User: The target is bacterial 7,8-dihydroneopterin aldolase: MEPGSQDRISVRGMLFLARHGVNLDERLEPQPFEIDVDLHKNLSGASASDELADTIDYSALFSLVGTIVEGQSFRLIESLAAAIADAVLAETDATAVDVRVRKPRAPLPGPFETVEVAIHRDRAE

The starting nanobody, numbered sequentially like the target, is: QLQLVESGGGLVQAGGSMRLSCAASRNIKSYSLGWHRQAPGKQRELVAKIVLGYTYYADSVKGRFTISRDNTKNTVYLQMNSLKVEDTAVYYCAAYLMRRNEEYWGQGTQVTVSS

Computed backbone of the complex, before any changes:
Amino acid sequence: MEPGSQDRISVRGMLFLARHGVNLDERLEPQPFEIDVDLHKNLSGASASDELADTIDYSALFSLVGTIVEGQSFRLIESLAAAIADAVLAETDATAVDVRVRKPRAPLPGPFETVEVAIHRDRAE
Amino acid sequence: QLQLVESGGGLVQAGGSMRLSCAASRNIKSYSLGWHRQAPGKQRELVAKIVLGYTYYADSVKGRFTISRDNTKNTVYLQMNSLKVEDTAVYYCAAYLMRRNEEYWGQGTQVTVSS
């Protein structure tokens, strides 16, 4: 395992009100979605240089995720997670990304804490 | 390095339509693109943004404005329909390249909506 191969930057618990789901009421009325993003990137350069240009701006990442979550209305949270992963890989130099989408008000027939979809994507070669 | 020039602004009656254009000095394929506006005495606000094929609109313009881009012409557009007096502002084109921490802005074009 090479040095830095397990390095990552994470922004966790990003909360948005959005309209994702198969039911009509879910597509008309906003509900909360919670997003985690892990970006895999060798951080030895940034840790040595202490320069913002050598890392990924957390504010920019939050804004990118928000653009996807708030700007679309997907039927499946799997599609939302994939769209976020695609955008992160297109917009950053991360080598891989993990995206978790939580939907705590999913229309299940009984009590639960949340529904979560997790997706991992490597940069295409 | 990347230069952005807005055009298409001017005076328009409330209820009318207008299309803004933003010409880039080079290829914009890799960029996320946006339109911001600044009304007199107010802070600049994001109006619309396009990332890959995904769009975002501020609530105040959703359903009335459409952002689009033409990568072959290195141009981004803002189609503004059903214009209101409160849409009066200087509109700025912006381009973002997050992997290089780059942000570029145009000089702005005035849009004035009269009642």

Reply: All structures and outcomes here are predicted rather than measured, so real binding may differ.

User: The first step makes M98F and N101S in CDR3. Binder M98 rests against target A60, L61, L64, E91 and T92, while N101 hydrogen-bonds to the target's L52 backbone. Is predicted binding tighter or looser?

Reply: Far looser, with no reliable placement on the target. Either a rigid ring at 98 or a shorter side chain at 101 could be responsible. The starting design remains the template, the best so far.

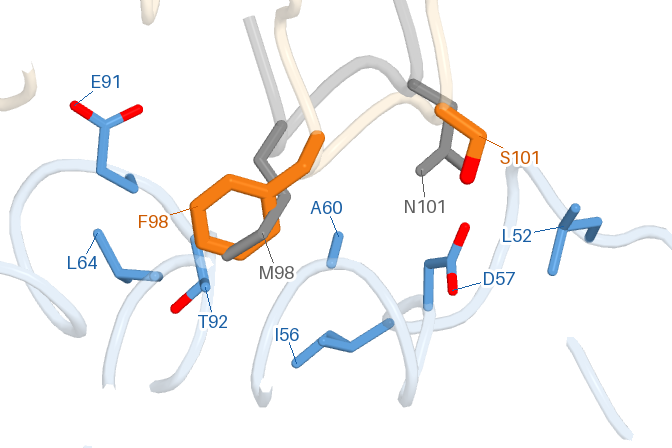
M98F and N101S near target L52, A60, L64 and E91, with old side chains gray, new ones orange and target residues blue. The close-ups each come from a single predicted structure, whose polar contacts are dashed; a bond that most other predictions lack is treated as absent in the text.

User: Y54F alters a CDR2 tyrosine lying against target I68, Q72 and A83. Is this a stronger binder?

Reply: No, it is predicted to be weaker, and its position is uncertain. Only the hydroxyl is removed, so that group seems useful, though the contacts don't show why.

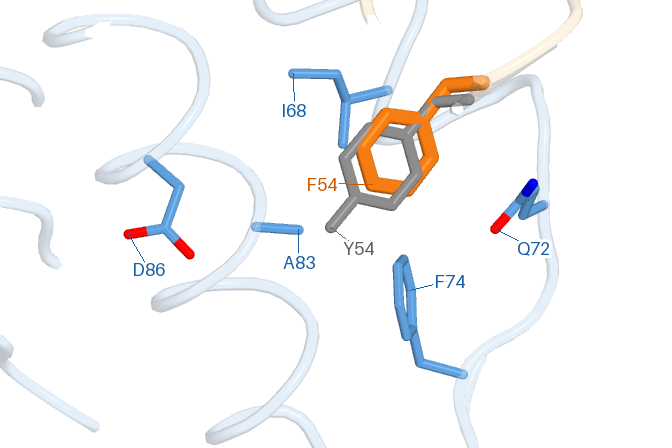
Y54F beside target I68, Q72 and A83.

User: Next come R99K and E103W in CDR3. R99 hydrogen-bonds to the backbone of target A90 and E91 and touches T92; E103 has no steady contact. Does this outperform the template?

Reply: It does in the prediction, and becomes the template. K99 keeps the target's E91 and T92 but loses A90, while W103 makes no lasting contact. Binder K49 gains a hydrogen bond to target T67, and binder L52 reaches E91, although binder Y54, T55 and Y56 lose contacts. The new bond may help, but neither change can be credited alone.

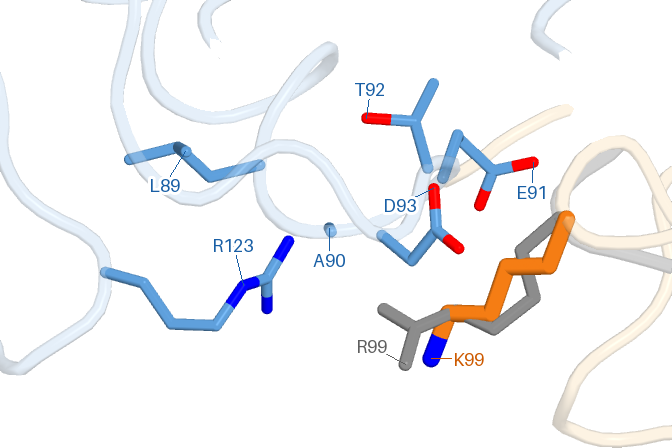
R99K beside target A90, E91 and T92.

User: Binder N101 now hydrogen-bonds to the backbone of target L52 and T55. Does N101K retain less affinity?

Reply: Yes, far less is predicted, and no dependable binding position emerges. Lysine is probably too long to reproduce the bonds of the compact amide.

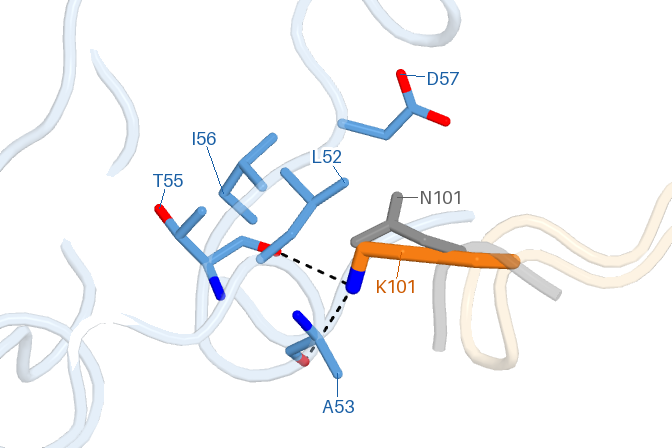
N101K beside target L52, T55 and D57.

User: V51F replaces a CDR2 valine nestled against target L64, T67 and E91. Does it bind more tightly or more loosely?

Reply: Much more loosely, according to the model, which cannot place it confidently. A phenyl ring likely overfills the space against these helices.

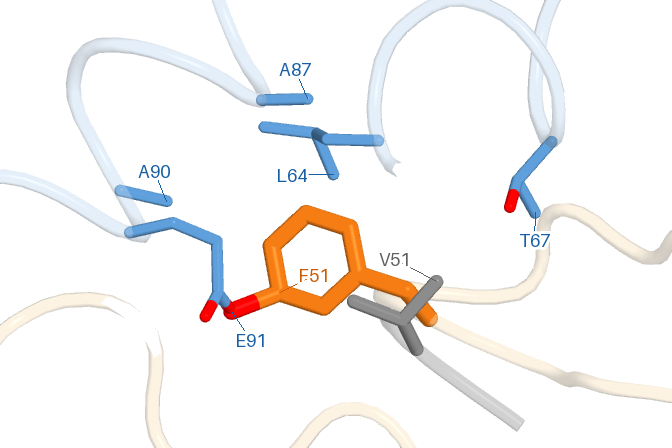
V51F among target L64, T67 and E91.

User: N101S now comes alone, replacing the amide that bonds to target L52 and T55. Is it a stronger binder?

Reply: No, it is predicted to be far weaker, with no settled placement. Serine can form hydrogen bonds but probably cannot span the same backbone groups. This change could by itself account for the first step's loss.

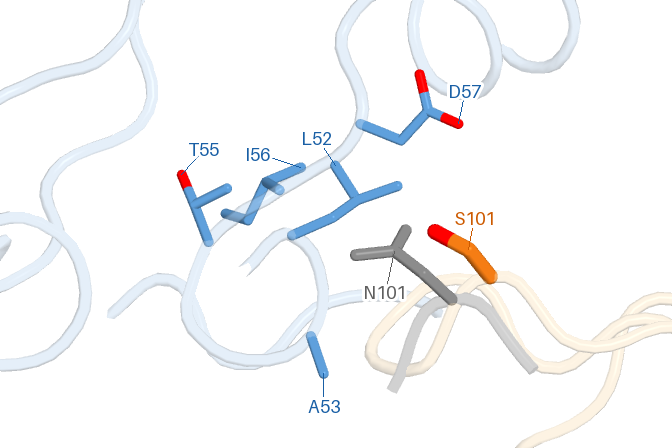
N101S near target L52, T55 and D57.

User: L52I and Y56L both alter CDR2. Binder L52 touches target A87, A90 and E91, while Y56 only grazes T67. Is it correct that this outperforms the template?

Reply: Correct, as modelled, and both changes carry forward. I52 keeps target A87 and A90, and L56 fits against T67 and E70. Binder Y54 regains A83, and binder T55 and S32 gain backbone hydrogen bonds to Q72 and E91 respectively, though K99 loses its bond to E91. Together, the aliphatic replacements may seat the loop better.

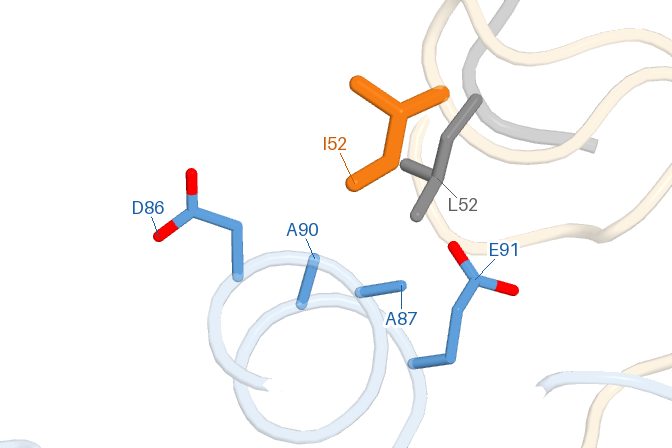
L52I beside target D86, A87 and A90.

User: K99A and R100V come together in CDR3. K99 leans on target E91 and T92, and R100 brushes A53. Is less affinity retained?

Reply: Yes, much less is expected, and the complex is poorly defined. Losing lysine's packing, or positive charge near target E91 and D93, could explain it.

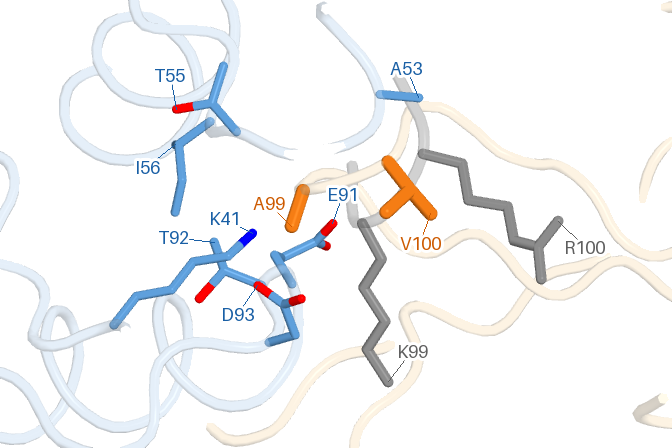
K99A and R100V near target A53, E91 and T92.

User: What about Y54V with R100K? Binder Y54 contacts target I68, Q72 and A83, and R100 skims A53. Tighter or looser?

Reply: Far looser in the prediction. V54 meets target T67, G71 and Q72, giving up I68 and A83, and K100 has no steady partner. Binder V51 also loses L64 and E91. A short, branched residue may shift CDR2, though R100K could contribute.

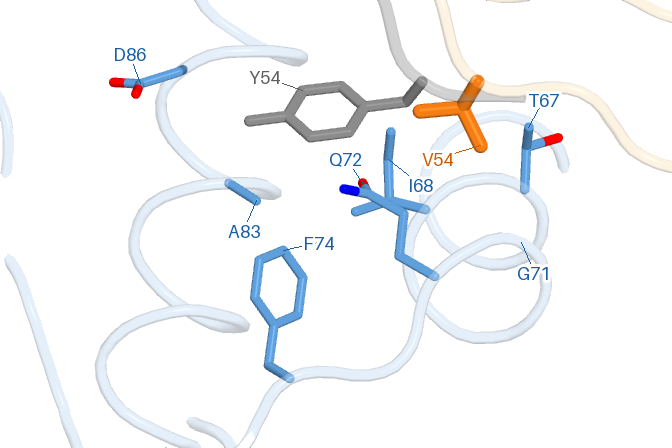
Y54V among target T67, I68, Q72 and A83.

User: Binder V51 sits against target L64 and E91. Does V51Y make a stronger binder?

Reply: No, a far weaker one is predicted, without a trustworthy placement. As with phenylalanine, the site seems too cramped for a ring.

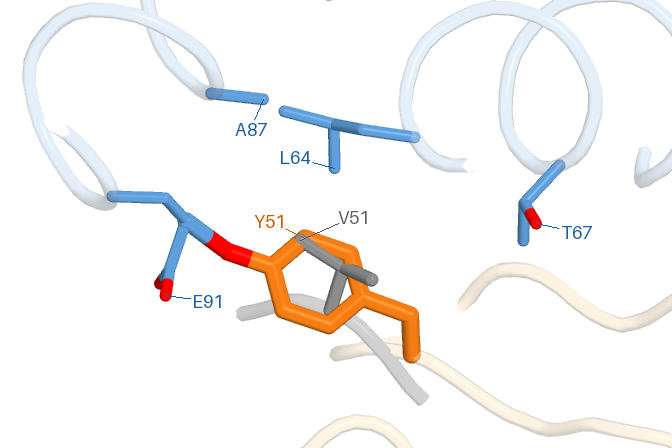
V51Y beside target L64, T67 and E91.

User: This step pairs S32D in CDR1 with Y54R. S32 hydrogen-bonds to target E91, and Y54 covers I68, Q72 and A83. Does it outperform the template?

Reply: No, it is expected to underperform badly, and its position is unresolved. Aspartate may repel target E91, while arginine brings charge to a largely nonpolar patch. Either could be at fault.

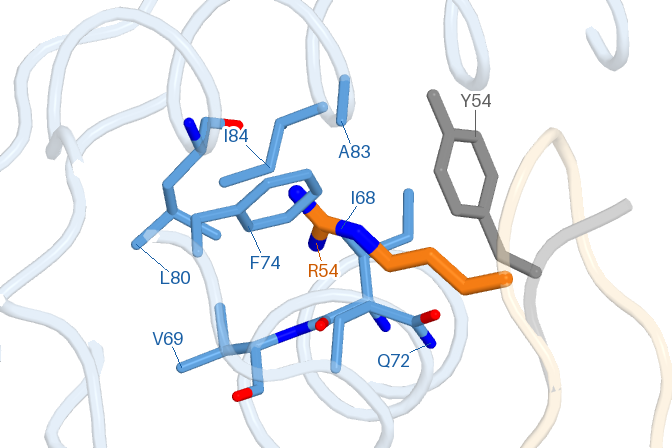
Y54R, laid onto the template's pose, near target I68, Q72 and A83.

User: Y31 in CDR1 makes only glancing contact with target E91. Does Y31F retain less affinity?

Reply: No, predicted affinity is about the same. F31 touches that glutamate just as lightly, suggesting the hydroxyl matters little here. The template keeps Y31.

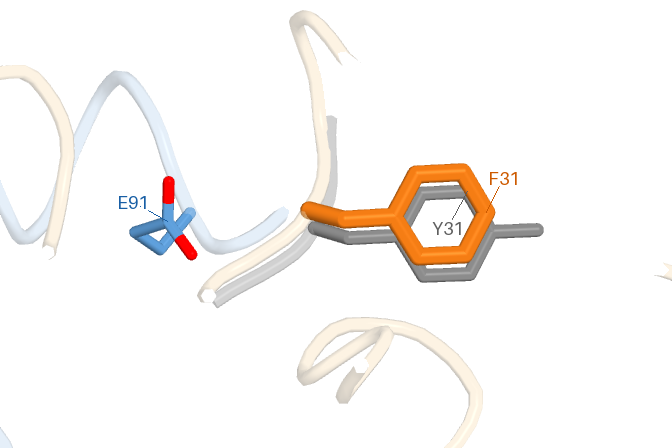
Y31F beside target E91.

User: Now take S30Y with M98Y. Binder S30 grazes target E91, while M98 lies among A60, L61, L64, E91 and T92. Is binding tighter or looser?

Reply: Much looser, as computed, with no convincing fit. Tyrosine may not follow a contour that flexible methionine can, but the added bulk at 30 is also a suspect.

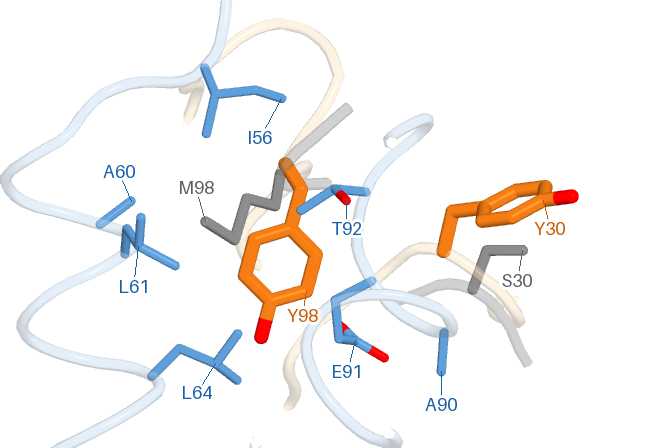
M98Y and S30Y, laid onto the template's pose, near target A60, L64 and E91.

User: M98N and N101A replace that same methionine and the asparagine bonded to the backbone of target L52, T55 and D57. Is this a stronger binder?

Reply: No, it is modelled as far weaker and cannot be placed reliably. Asparagine offers less nonpolar surface at 98, and alanine's side chain cannot hydrogen-bond, so both CDR3 anchors probably suffer.

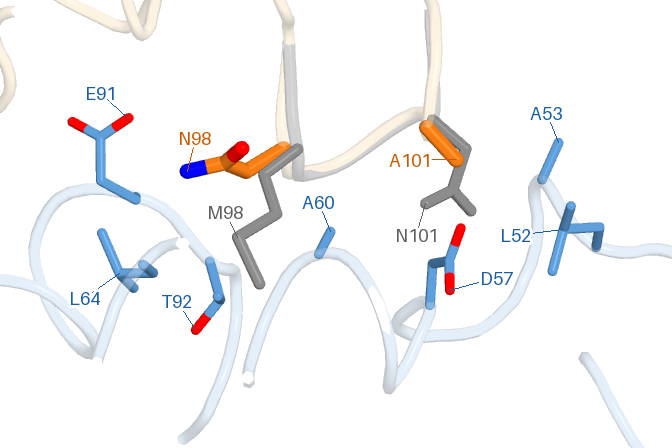
M98N and N101A, laid onto the template's pose, near target L52, D57 and L64.

User: Y54G removes the binder ring that meets target I68, Q72 and A83. Does it outperform the template?

Reply: No, it is predicted to underperform. G54 only skims target T67, I68, G71 and Q72. Binder S30 and I52 gain hydrogen bonds, while K49 and the S32 backbone lose theirs. The rearrangement apparently cannot make up for the missing tyrosine.

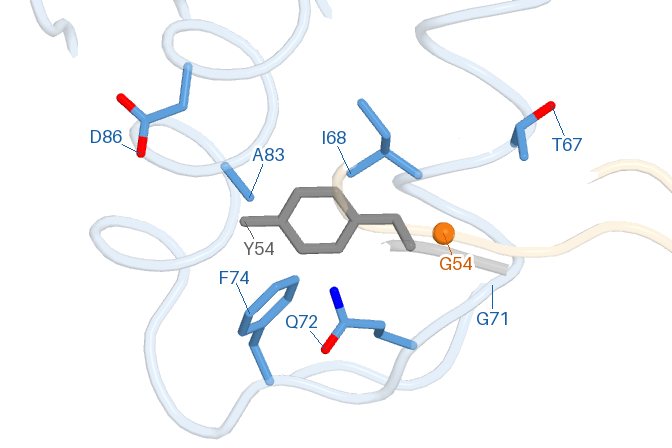
Y54G near target I68, G71, Q72 and A83.

User: Next are T55W and L56Y. Binder T55 bonds through its backbone to target Q72, and L56 touches T67 and E70. Does the variant retain less affinity?

Reply: Yes, far less in the model, with no clear binding position. Earlier templates accommodate Y56, which casts suspicion on the bulky tryptophan, although it is not tested alone.

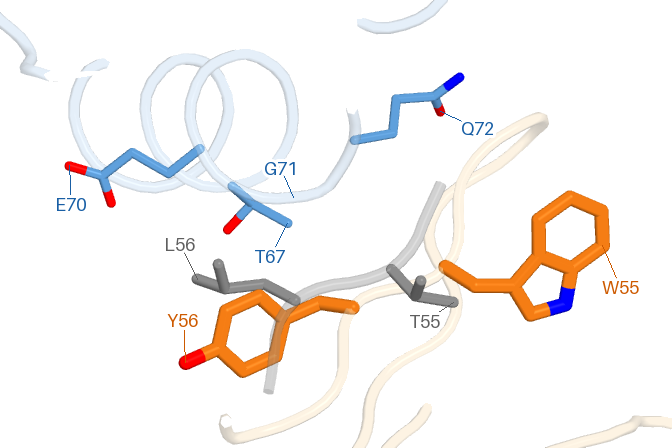
T55W and L56Y beside target T67, E70 and Q72.

User: N101Y replaces the binder amide that holds the backbone of target L52, T55 and D57. Tighter or looser?

Reply: Far looser is the prediction, and the placement is doubtful. A large ring presumably cannot present hydrogen-bonding groups where asparagine does.

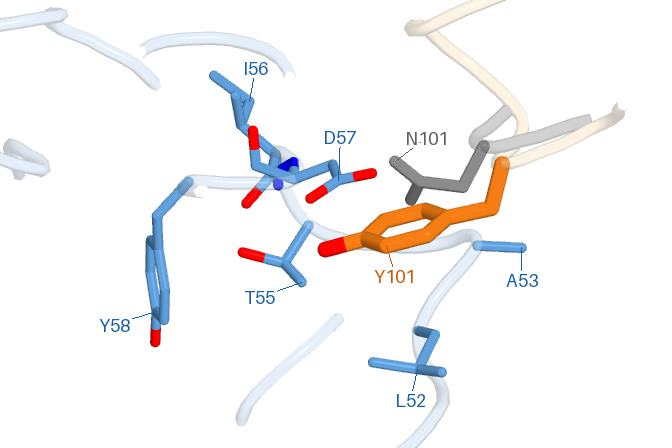
N101Y near target L52, T55 and D57.

User: Y96M comes with N101H. In CDR3, Y96 rests on target A60, and N101 holds that same stretch of backbone. Is this a stronger binder?

Reply: No, it is expected to be much weaker, with no well-defined complex. Histidine may mimic the amide poorly, in line with other replacements at 101, but the effect of Y96M cannot be separated.

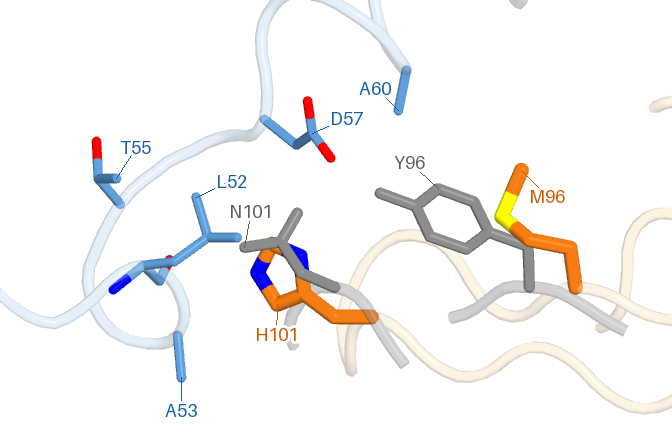
Y96M and N101H near target L52, T55 and A60.

User: G53R adds a side chain at a CDR2 position with no steady target contact. Does it outperform the template?

Reply: Yes, it is predicted to, and becomes the template. R53 lightly touches target D86, while binder M98 loses contact with E91. Attraction between opposite charges is plausible, but so faint a contact does not fully explain the gain.

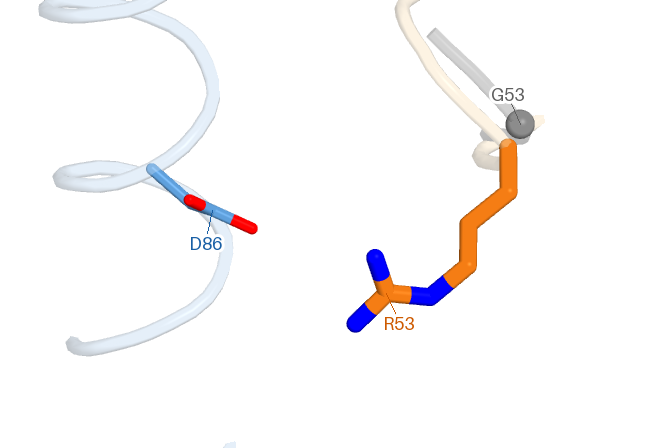
G53R beside target D86.

User: Which design is best overall?

Reply: The one carrying L52I, G53R, Y56L, R99K and E103W. It is predicted to bind far better than the start, with moderate confidence in its interface.

Its sequence is: QLQLVESGGGLVQAGGSMRLSCAASRNIKSYSLGWHRQAPGKQRELVAKIVIRYTLYADSVKGRFTISRDNTKNTVYLQMNSLKVEDTAVYYCAAYLMKRNEWYWGQGTQVTVSS

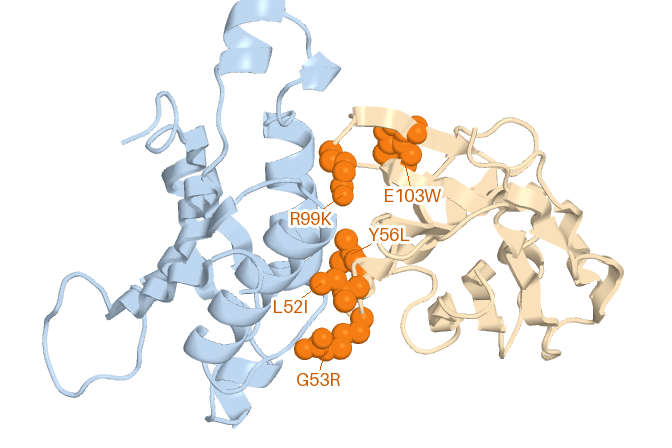
The final complex, with the target pale blue, the binder pale orange and side chains that differ from the start as orange spheres.

User: What does this target want from a binder?

Reply: The predictions favor aliphatic CDR2 side chains against its helices: compact V51 on target L64 and T67, I52 on A87 and A90, and L56 on T67 and E70. They prefer tyrosine at binder position 54, over target I68, Q72, F74 and A83, and arginine at 53, near D86.

In CDR3, they favor flexible, nonpolar M98 against target A60, L61 and L64, lysine at 99 beside T92, and especially asparagine at 101 for the backbone of target L52 and T55. Hydrogen bonds from binder S32, K49 and the T55 backbone to target E91, T67 and Q72 respectively complete the interface.

They argue against aromatic rings at binder position 51 and against replacing Y54 or N101. Paired changes also suggest, less certainly, avoiding replacement of M98, an acid at 32, bulk at 55 and loss of the positive charges at 99 and 100.